# A minibinder against a Luteimonas ASCH domain protein

The target was an ASCH domain-containing protein from an unclassified Luteimonas.

Target sequence: MIPTLEFDNPIFHPGRNTTIRRGDRWHPVPQVRLRLRDGSLSPPTALETALKKFSDLSQSDIAFEHDPKCRSLAGLLREMQRIYPGFDPGEDITVCHFNV

Starting minibinder: MSRRERRRRRRERERAERRLPEPSLEGLLEYLRQALRYARRGGSEENRQAVEFYLRLAVYAARALRAQQ

A model of the two together, with the target as the first chain:
């Protein structure tokens, strides 16, 4: 079964998109379906994943972040802490890339 | 001009051409193109879902472009 990747803000741009997820739950997951705000589901979509510490992220890792608020490391940290209370930058995260 | 410099200029041009993330007419047209691609595959439920997905993205892009004006 292909899992569904849910988003707090399901906006995407054409081509490469990135989302950051706490922990290793999504690594490795080879395919997902993307859900839009109205519930619409994508076709099976390849997911490229990498596991690393949040503190090891570079700007290039997040250049294609699907949410504009998360395209800077500072903005991403604020959103991670909002979504995941108590989130620490020393934690493992999964960098997920997909195309729409 | 060196090979390295030519490759750098090409990469810079390609990067500029792929600049994201603002809504754009180019992006809207790409979503419509994807919707057509799936529509041509036939009437399976999965193909219909994919068509709806990309049409929804196209509508969102169109609304965003309109709001910029």
């Amino acid at each position: 079964m292909i899992p569904t990747l849910e988003f707090d803000n399901p906006i995407f741009h054409p081509g490469r998109n990135t989302t950051i997820r706490r922990g290793d739950r999504w690594h490795p997951v080879p395919q997902v379906r993307l859900r839009l705000r109205d519930g619409s589901l994508s076709p099976p979509t390849a997911l490229e994943t990498a596991l690393k510490k949040f503190s090891d992220l570079s700007q290039s890792d997040i250049a294609f972040e699907h949410d504009p608020k998360c395209r800077s490391l500072a903005g991403l940290l604020r959103e991670m802490q909002r979504i995941y209370p108590g989130f620490d930058p020393g934690e493992d995260i999964t960098v997920c890339h997909f195309n729409v | 001009m060196s090979r390295r410099e030519r490759r750098r200029r090409r990469r810079e041009r390609e990067r500029a051409e792929r600049r994201l993330p603002e809504p754009s007419l180019e992006g809207l047209l790409e979503y419509l193109r994807q919707a057509l691609r799936y529509a041509r595959r036939g009437g399976s439920e999965e193909n219909r879902q994919a068509v709806e997905f990309y049409l929804r993205l196209a509508v969102y892009a169109a609304r965003a472009l309109r709001a910029q004006q």

All structures and effects on binding described here were computed, and none was measured.

## Around the target's Leu36 and Phe64

The first design combined E30L, L57M and Y60F, and the predicted verdict was detrimental. Binder Leu57, on helix 3, had rested against the target's Leu36. Binder Glu30 had only grazed the target's Pro14, and Tyr60 the stretch from Leu36 to Asp38. The changes removed a charge and a hydroxyl and made position 57 more flexible. No reliable pose emerged, and none could be blamed individually.

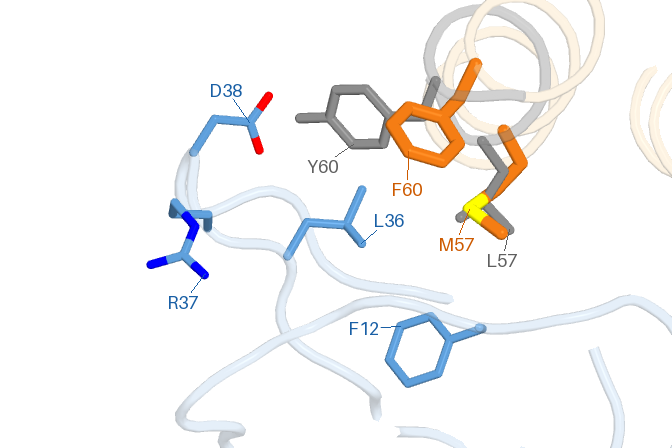
L57M and Y60F near the target's Phe12, Leu36, Arg37 and Asp38, with old side chains gray, new ones orange and target residues blue. Dashes in these pictures mark polar contacts in a single prediction; some don't hold up in repeat predictions, and the text doesn't count them.

With L20H, the binder likely ranked alongside the starting design. Leu20, on helix 1, had no consistent partner, whereas histidine lay against the target's Phe64. Binder Tyr31 also gained a hydrogen bond to the backbone of the target's His13. The added contacts brought no evident advantage, and leucine stayed.

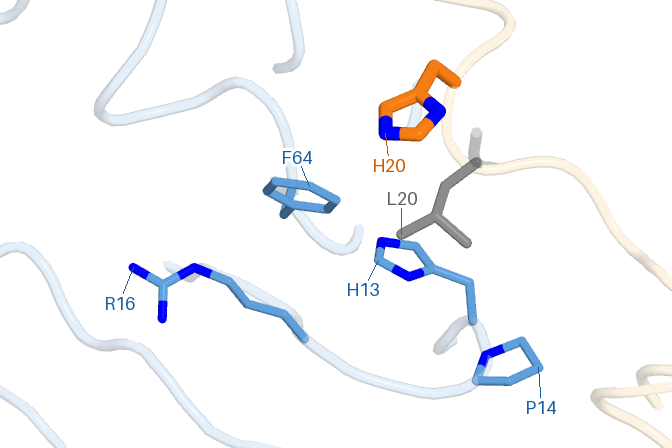
L20H beside the target's His13, Pro14, Arg16 and Phe64.

Modelling L57V suggested better binding. Valine kept leucine's contact with the target's Leu36 and added Phe12. Binder Phe53 reached the target's Val100, and the hydrogen bond from Tyr31 to the target's His13 appeared again. A shorter hydrophobic side chain may have let helix 3 sit more snugly. This design became the running best.

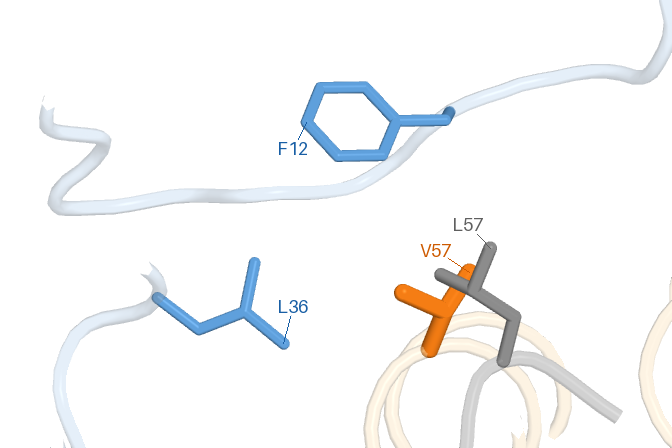
L57V with the target's Phe12 and Leu36.

The computed verdict on P21A, Y31L and V57L together was severely detrimental, with no dependable pose. Binder Pro21 had touched the target's His13, Phe64 and Arg71. Tyr31, on helix 2, had covered the target's Phe12 through Pro14 and Val100, and leucine could supply neither its ring nor its hydrogen bond. V57L also undid the previous gain, so the loss had several possible sources.

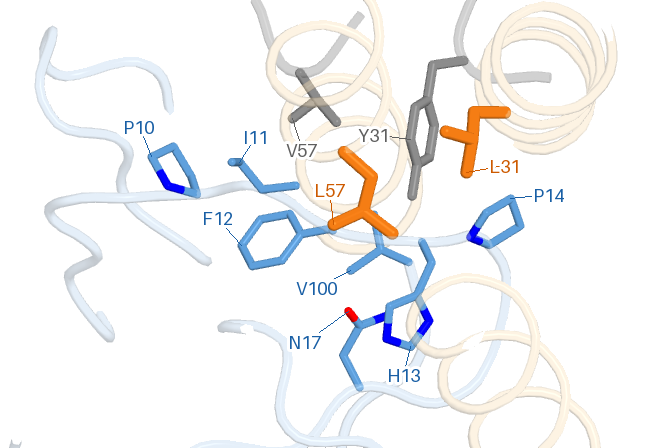
Y31L and V57L, laid onto the earlier pose, near the target's Phe12, His13, Pro14 and Val100.

## The target's Arg33 and the interface rim

With E46D, the binder was predicted to rank far below the running best. Glu46, on helix 3, had formed a salt bridge with the target's Arg33, and the variant found no convincing pose. Aspartate carries the same charge on a side chain one carbon shorter, suggesting that this pairing depended on reach.

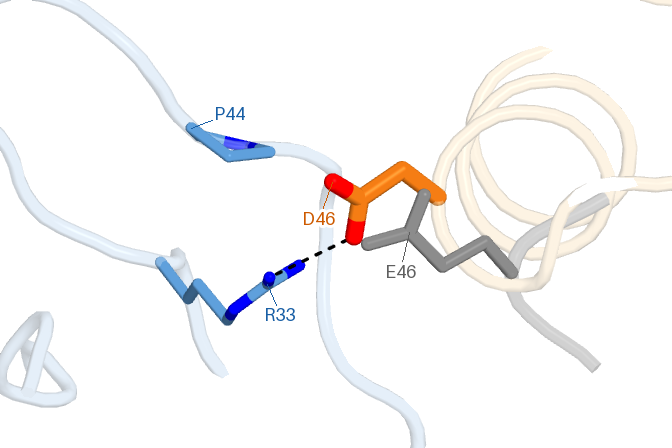
E46D with the target's Arg33 and Pro44.

Modelling R15I, E46R and E52Q suggested much poorer binding, again without a trustworthy pose. Binder Arg15 had no regular partner, and Glu52 had merely brushed the target's Ser40. E46R replaced the acid facing the target's Arg33 with another positive charge. Repulsion was a plausible cause, although this design did not isolate it.

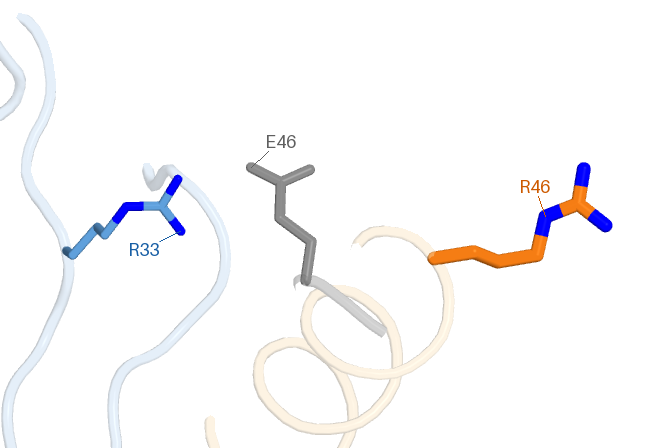
E46R, laid onto the earlier pose, opposite the target's Arg33.

P21A alone was computed to be inconsequential. Binder Pro21 had packed against the target's His13, Phe64 and Arg71, with a backbone hydrogen bond to Arg71. Alanine only skimmed His13 and Arg71, while binder Leu20 took up contact with Phe64. Proline was retained but seemed dispensable, which pointed to Y31L or V57L as the source of the earlier loss.

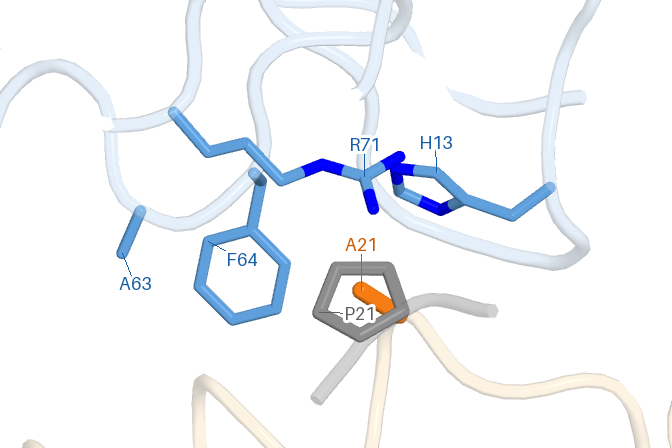
P21A among the target's His13, Ala63, Phe64 and Arg71.

## The target's hydrophobic patch from Leu34 to Pro43

With P21Y, P23K and F53L, the binder likely ranked far below the running best, and its placement became uncertain. Binder Pro21 had lain by the target's Phe64, and the loop residue Pro23 had just touched the target's Ile11. Phe53, on helix 3, had spanned the target's Leu34, Leu36, Leu41, Ser42 and Val100. Leucine probably could not cover so broad a patch, though replacing both prolines may also have mattered.

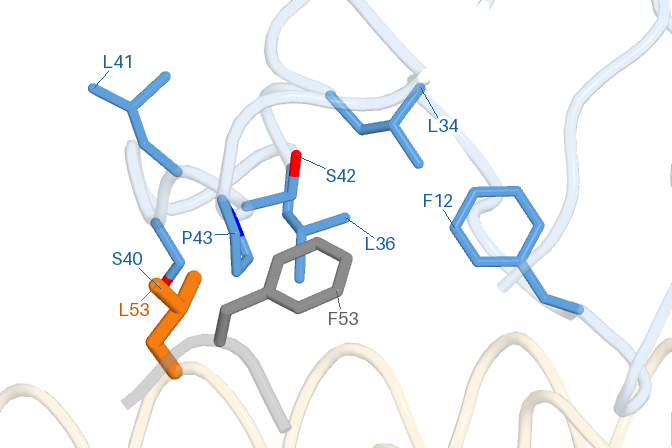
F53L, laid onto the earlier pose, near the target's Leu34, Leu36, Leu41 and Ser42.

Modelling Q49F suggested poorer binding. Binder Gln49 had made only glancing contact with the target's Leu41, and phenylalanine gave no credible pose. Despite the hydrophobic neighbour, this edge of the patch may have suited a flexible polar side chain better than a rigid ring.

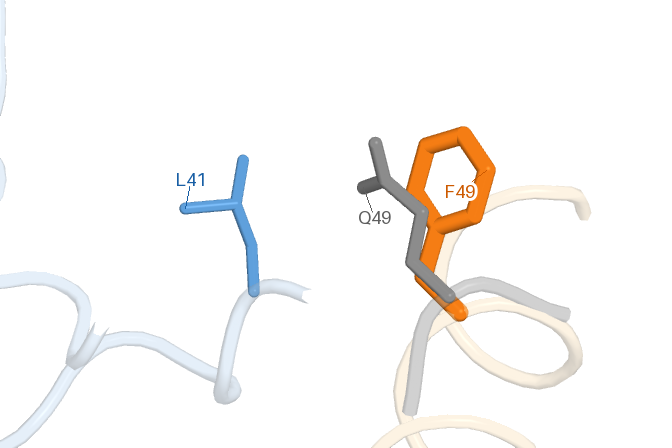
Q49F next to the target's Leu41.

The predicted verdict on P21R, Y31F and Y54V was strongly detrimental, and no pose was well defined. Besides replacing binder Pro21 near the target's Arg71, the design removed the Tyr31 hydroxyl that had bonded to the target's His13. It also shrank binder Tyr54, which had lain against the target's Pro43. Aromatic rings pack well on proline, so either tyrosine change could have been costly.

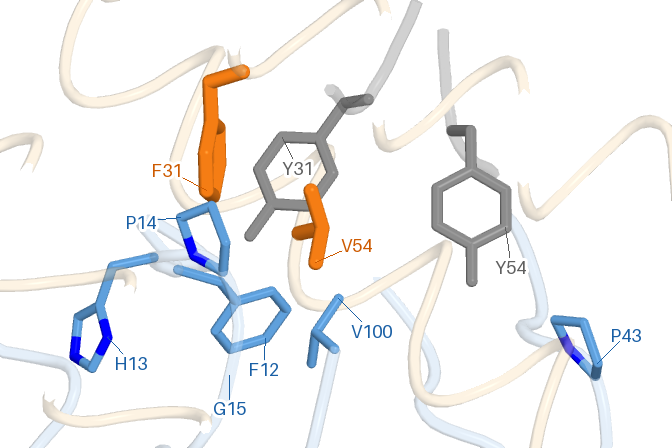
Y31F and Y54V, laid onto the earlier pose, with the target's Phe12, His13, Pro14 and Pro43.

## The target's loop from Pro10 to Pro14

With Y60Q, the binder was predicted to rank far above the running best. Binder Tyr60 had leaned on the target's Pro10. Glutamine instead hydrogen-bonded to the backbone of the target's Pro10 and Phe12 and packed against Ile11. A slimmer polar side chain apparently suited this exposed backbone better than a ring, even though binder Val57 lost its contact with Phe12. The design became the running best.

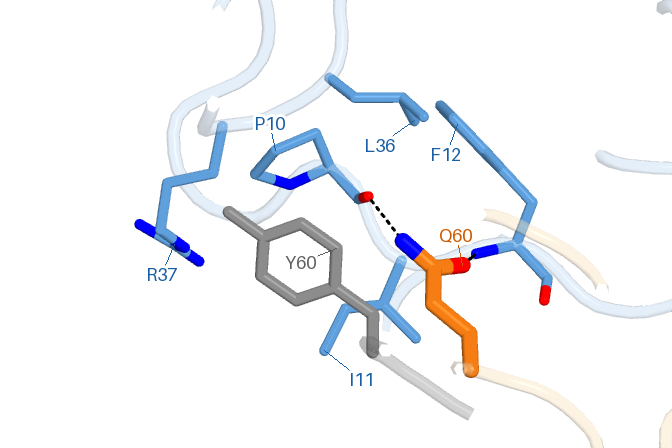
Y60Q with the target's Pro10, Ile11, Phe12, Leu36 and Arg37.

Modelling G27N suggested far poorer binding. Binder Gly27, on helix 2, had made slight contact with the target's Pro14, and asparagine left no reliable pose. Glycine may have allowed a close approach that the added side chain obstructed.

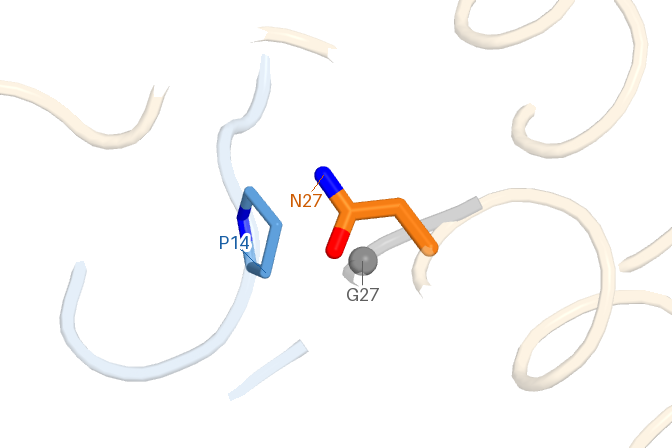
G27N beside the target's Pro14.

P21A, Y31F and Q60E together were computed to be highly detrimental. Binder Ala21 still touched the target's His13, and Phe31 packed on the target's loop but could not hydrogen-bond to it. Glu60 exchanged glutamine's backbone bonds for a salt bridge with the target's Arg37. The pose shifted, separating binder Glu46 from the target's Arg33, and Tyr38 and Ala50 from the target's Pro43. Losing both sets of backbone bonds may have let the binder slide.

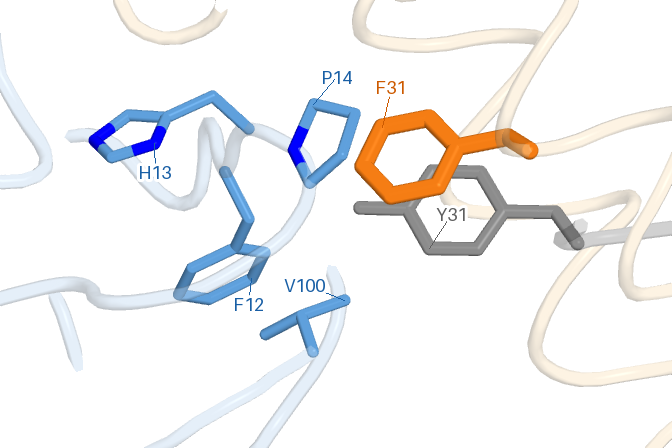
Y31F against the target's Phe12, His13, Pro14 and Val100.

## The flanks at the target's Leu41, Phe64 and Asp38

With Q49I, the binder likely ranked below the running best. Where binder Gln49 had grazed the target's Leu41, isoleucine brushed Arg33, Leu41, Ser42 and Pro43 without packing firmly. Binder Tyr38 lost the target's Pro43, and Phe53 traded Leu34 for Pro43. As with phenylalanine, hydrophobic bulk here seemed to disturb more than it supplied.

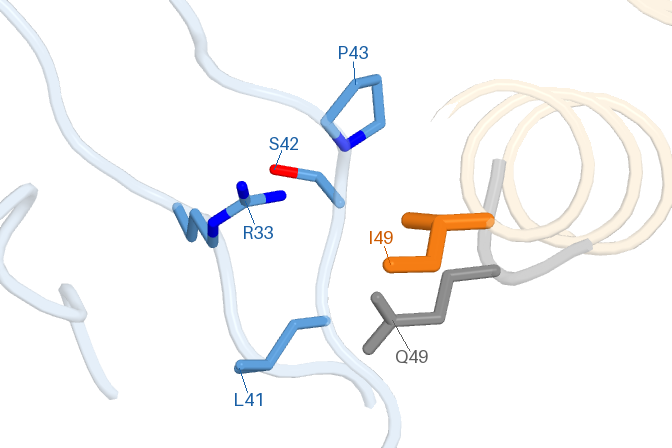
Q49I near the target's Arg33, Leu41, Ser42 and Pro43.

Modelling P21R suggested essentially unchanged binding. Like proline, the binder's arginine touched the target's His13, Phe64 and Arg71. It added a hydrogen bond to the backbone of the target's Ala63 but brought a positive charge close to Arg71. These effects may have cancelled, or the position may simply have been tolerant. Proline stayed.

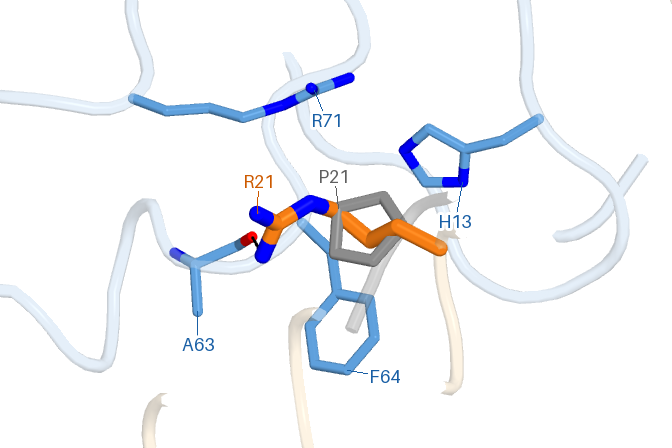
P21R with the target's His13, Ala63, Phe64 and Arg71.

The predicted verdict on P21I, E52R and Q60E was beneficial. Binder Ile21 kept proline's contacts with the target's His13 and Phe64 but not those with Ala63 and Arg71. Binder Glu52 had sat near the like-charged target Asp38, and arginine removed that pairing while only grazing Ser40. Glu60 lost glutamine's hydrogen bonds and had no lasting partner, so those bonds were evidently not essential. Relief of repulsion could have helped, but no single change could be credited. All three were kept.

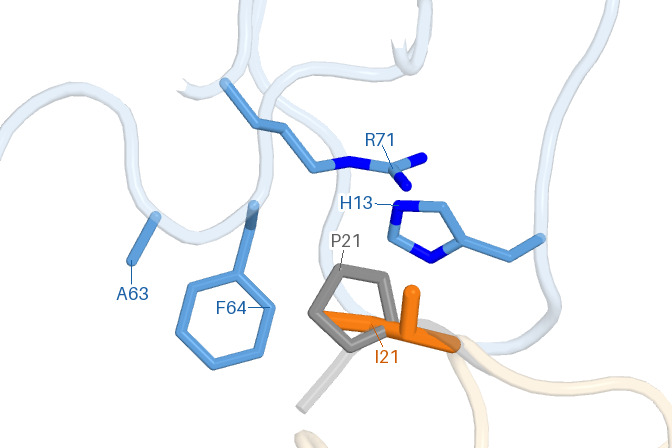
P21I beside the target's His13, Ala63, Phe64 and Arg71.

## What the target wants

This last design was the best overall. It differed from the start by P21I, E52R, L57V and Y60E, had a confidently modelled interface, and was predicted to bind far better.

Final minibinder: MSRRERRRRRRERERAERRLIEPSLEGLLEYLRQALRYARRGGSEENRQAVRFYLRVAVEAARALRAQQ

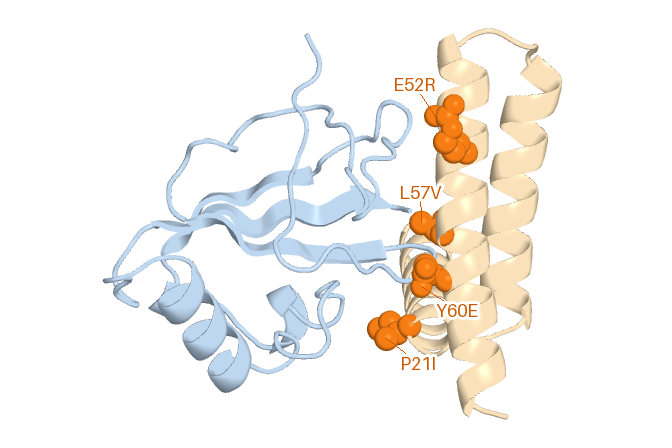
The final complex, with the target pale blue, the binder pale orange and side chains that differ from the start as orange spheres.

The predictions favored a hydrophobic centre on the binder, with Phe53 across the target's leucine-rich patch, a compact Val57 on the target's Leu36, and Tyr38, Ala50 and Tyr54 around the target's Pro43. Polar anchors flanked it: binder Tyr31 bonded to the backbone of the target's His13, Glu46 paired with the target's Arg33, and Arg56 with the target's Asp38. The case for Tyr31, Phe53 and Tyr54 rested on contacts and combined changes, while Tyr38, Ala50 and Arg56 were never varied.

Binder position 60 did best with a non-aromatic polar side chain, position 21 tolerated varied chemistry, and arginine at 52 was part of the best combination. The predictions argued against shortening Glu46, replacing Gly27 with asparagine, placing a bulky hydrophobic residue at 49 and, less directly, reversing the charge at 46 or removing the Tyr31 hydroxyl.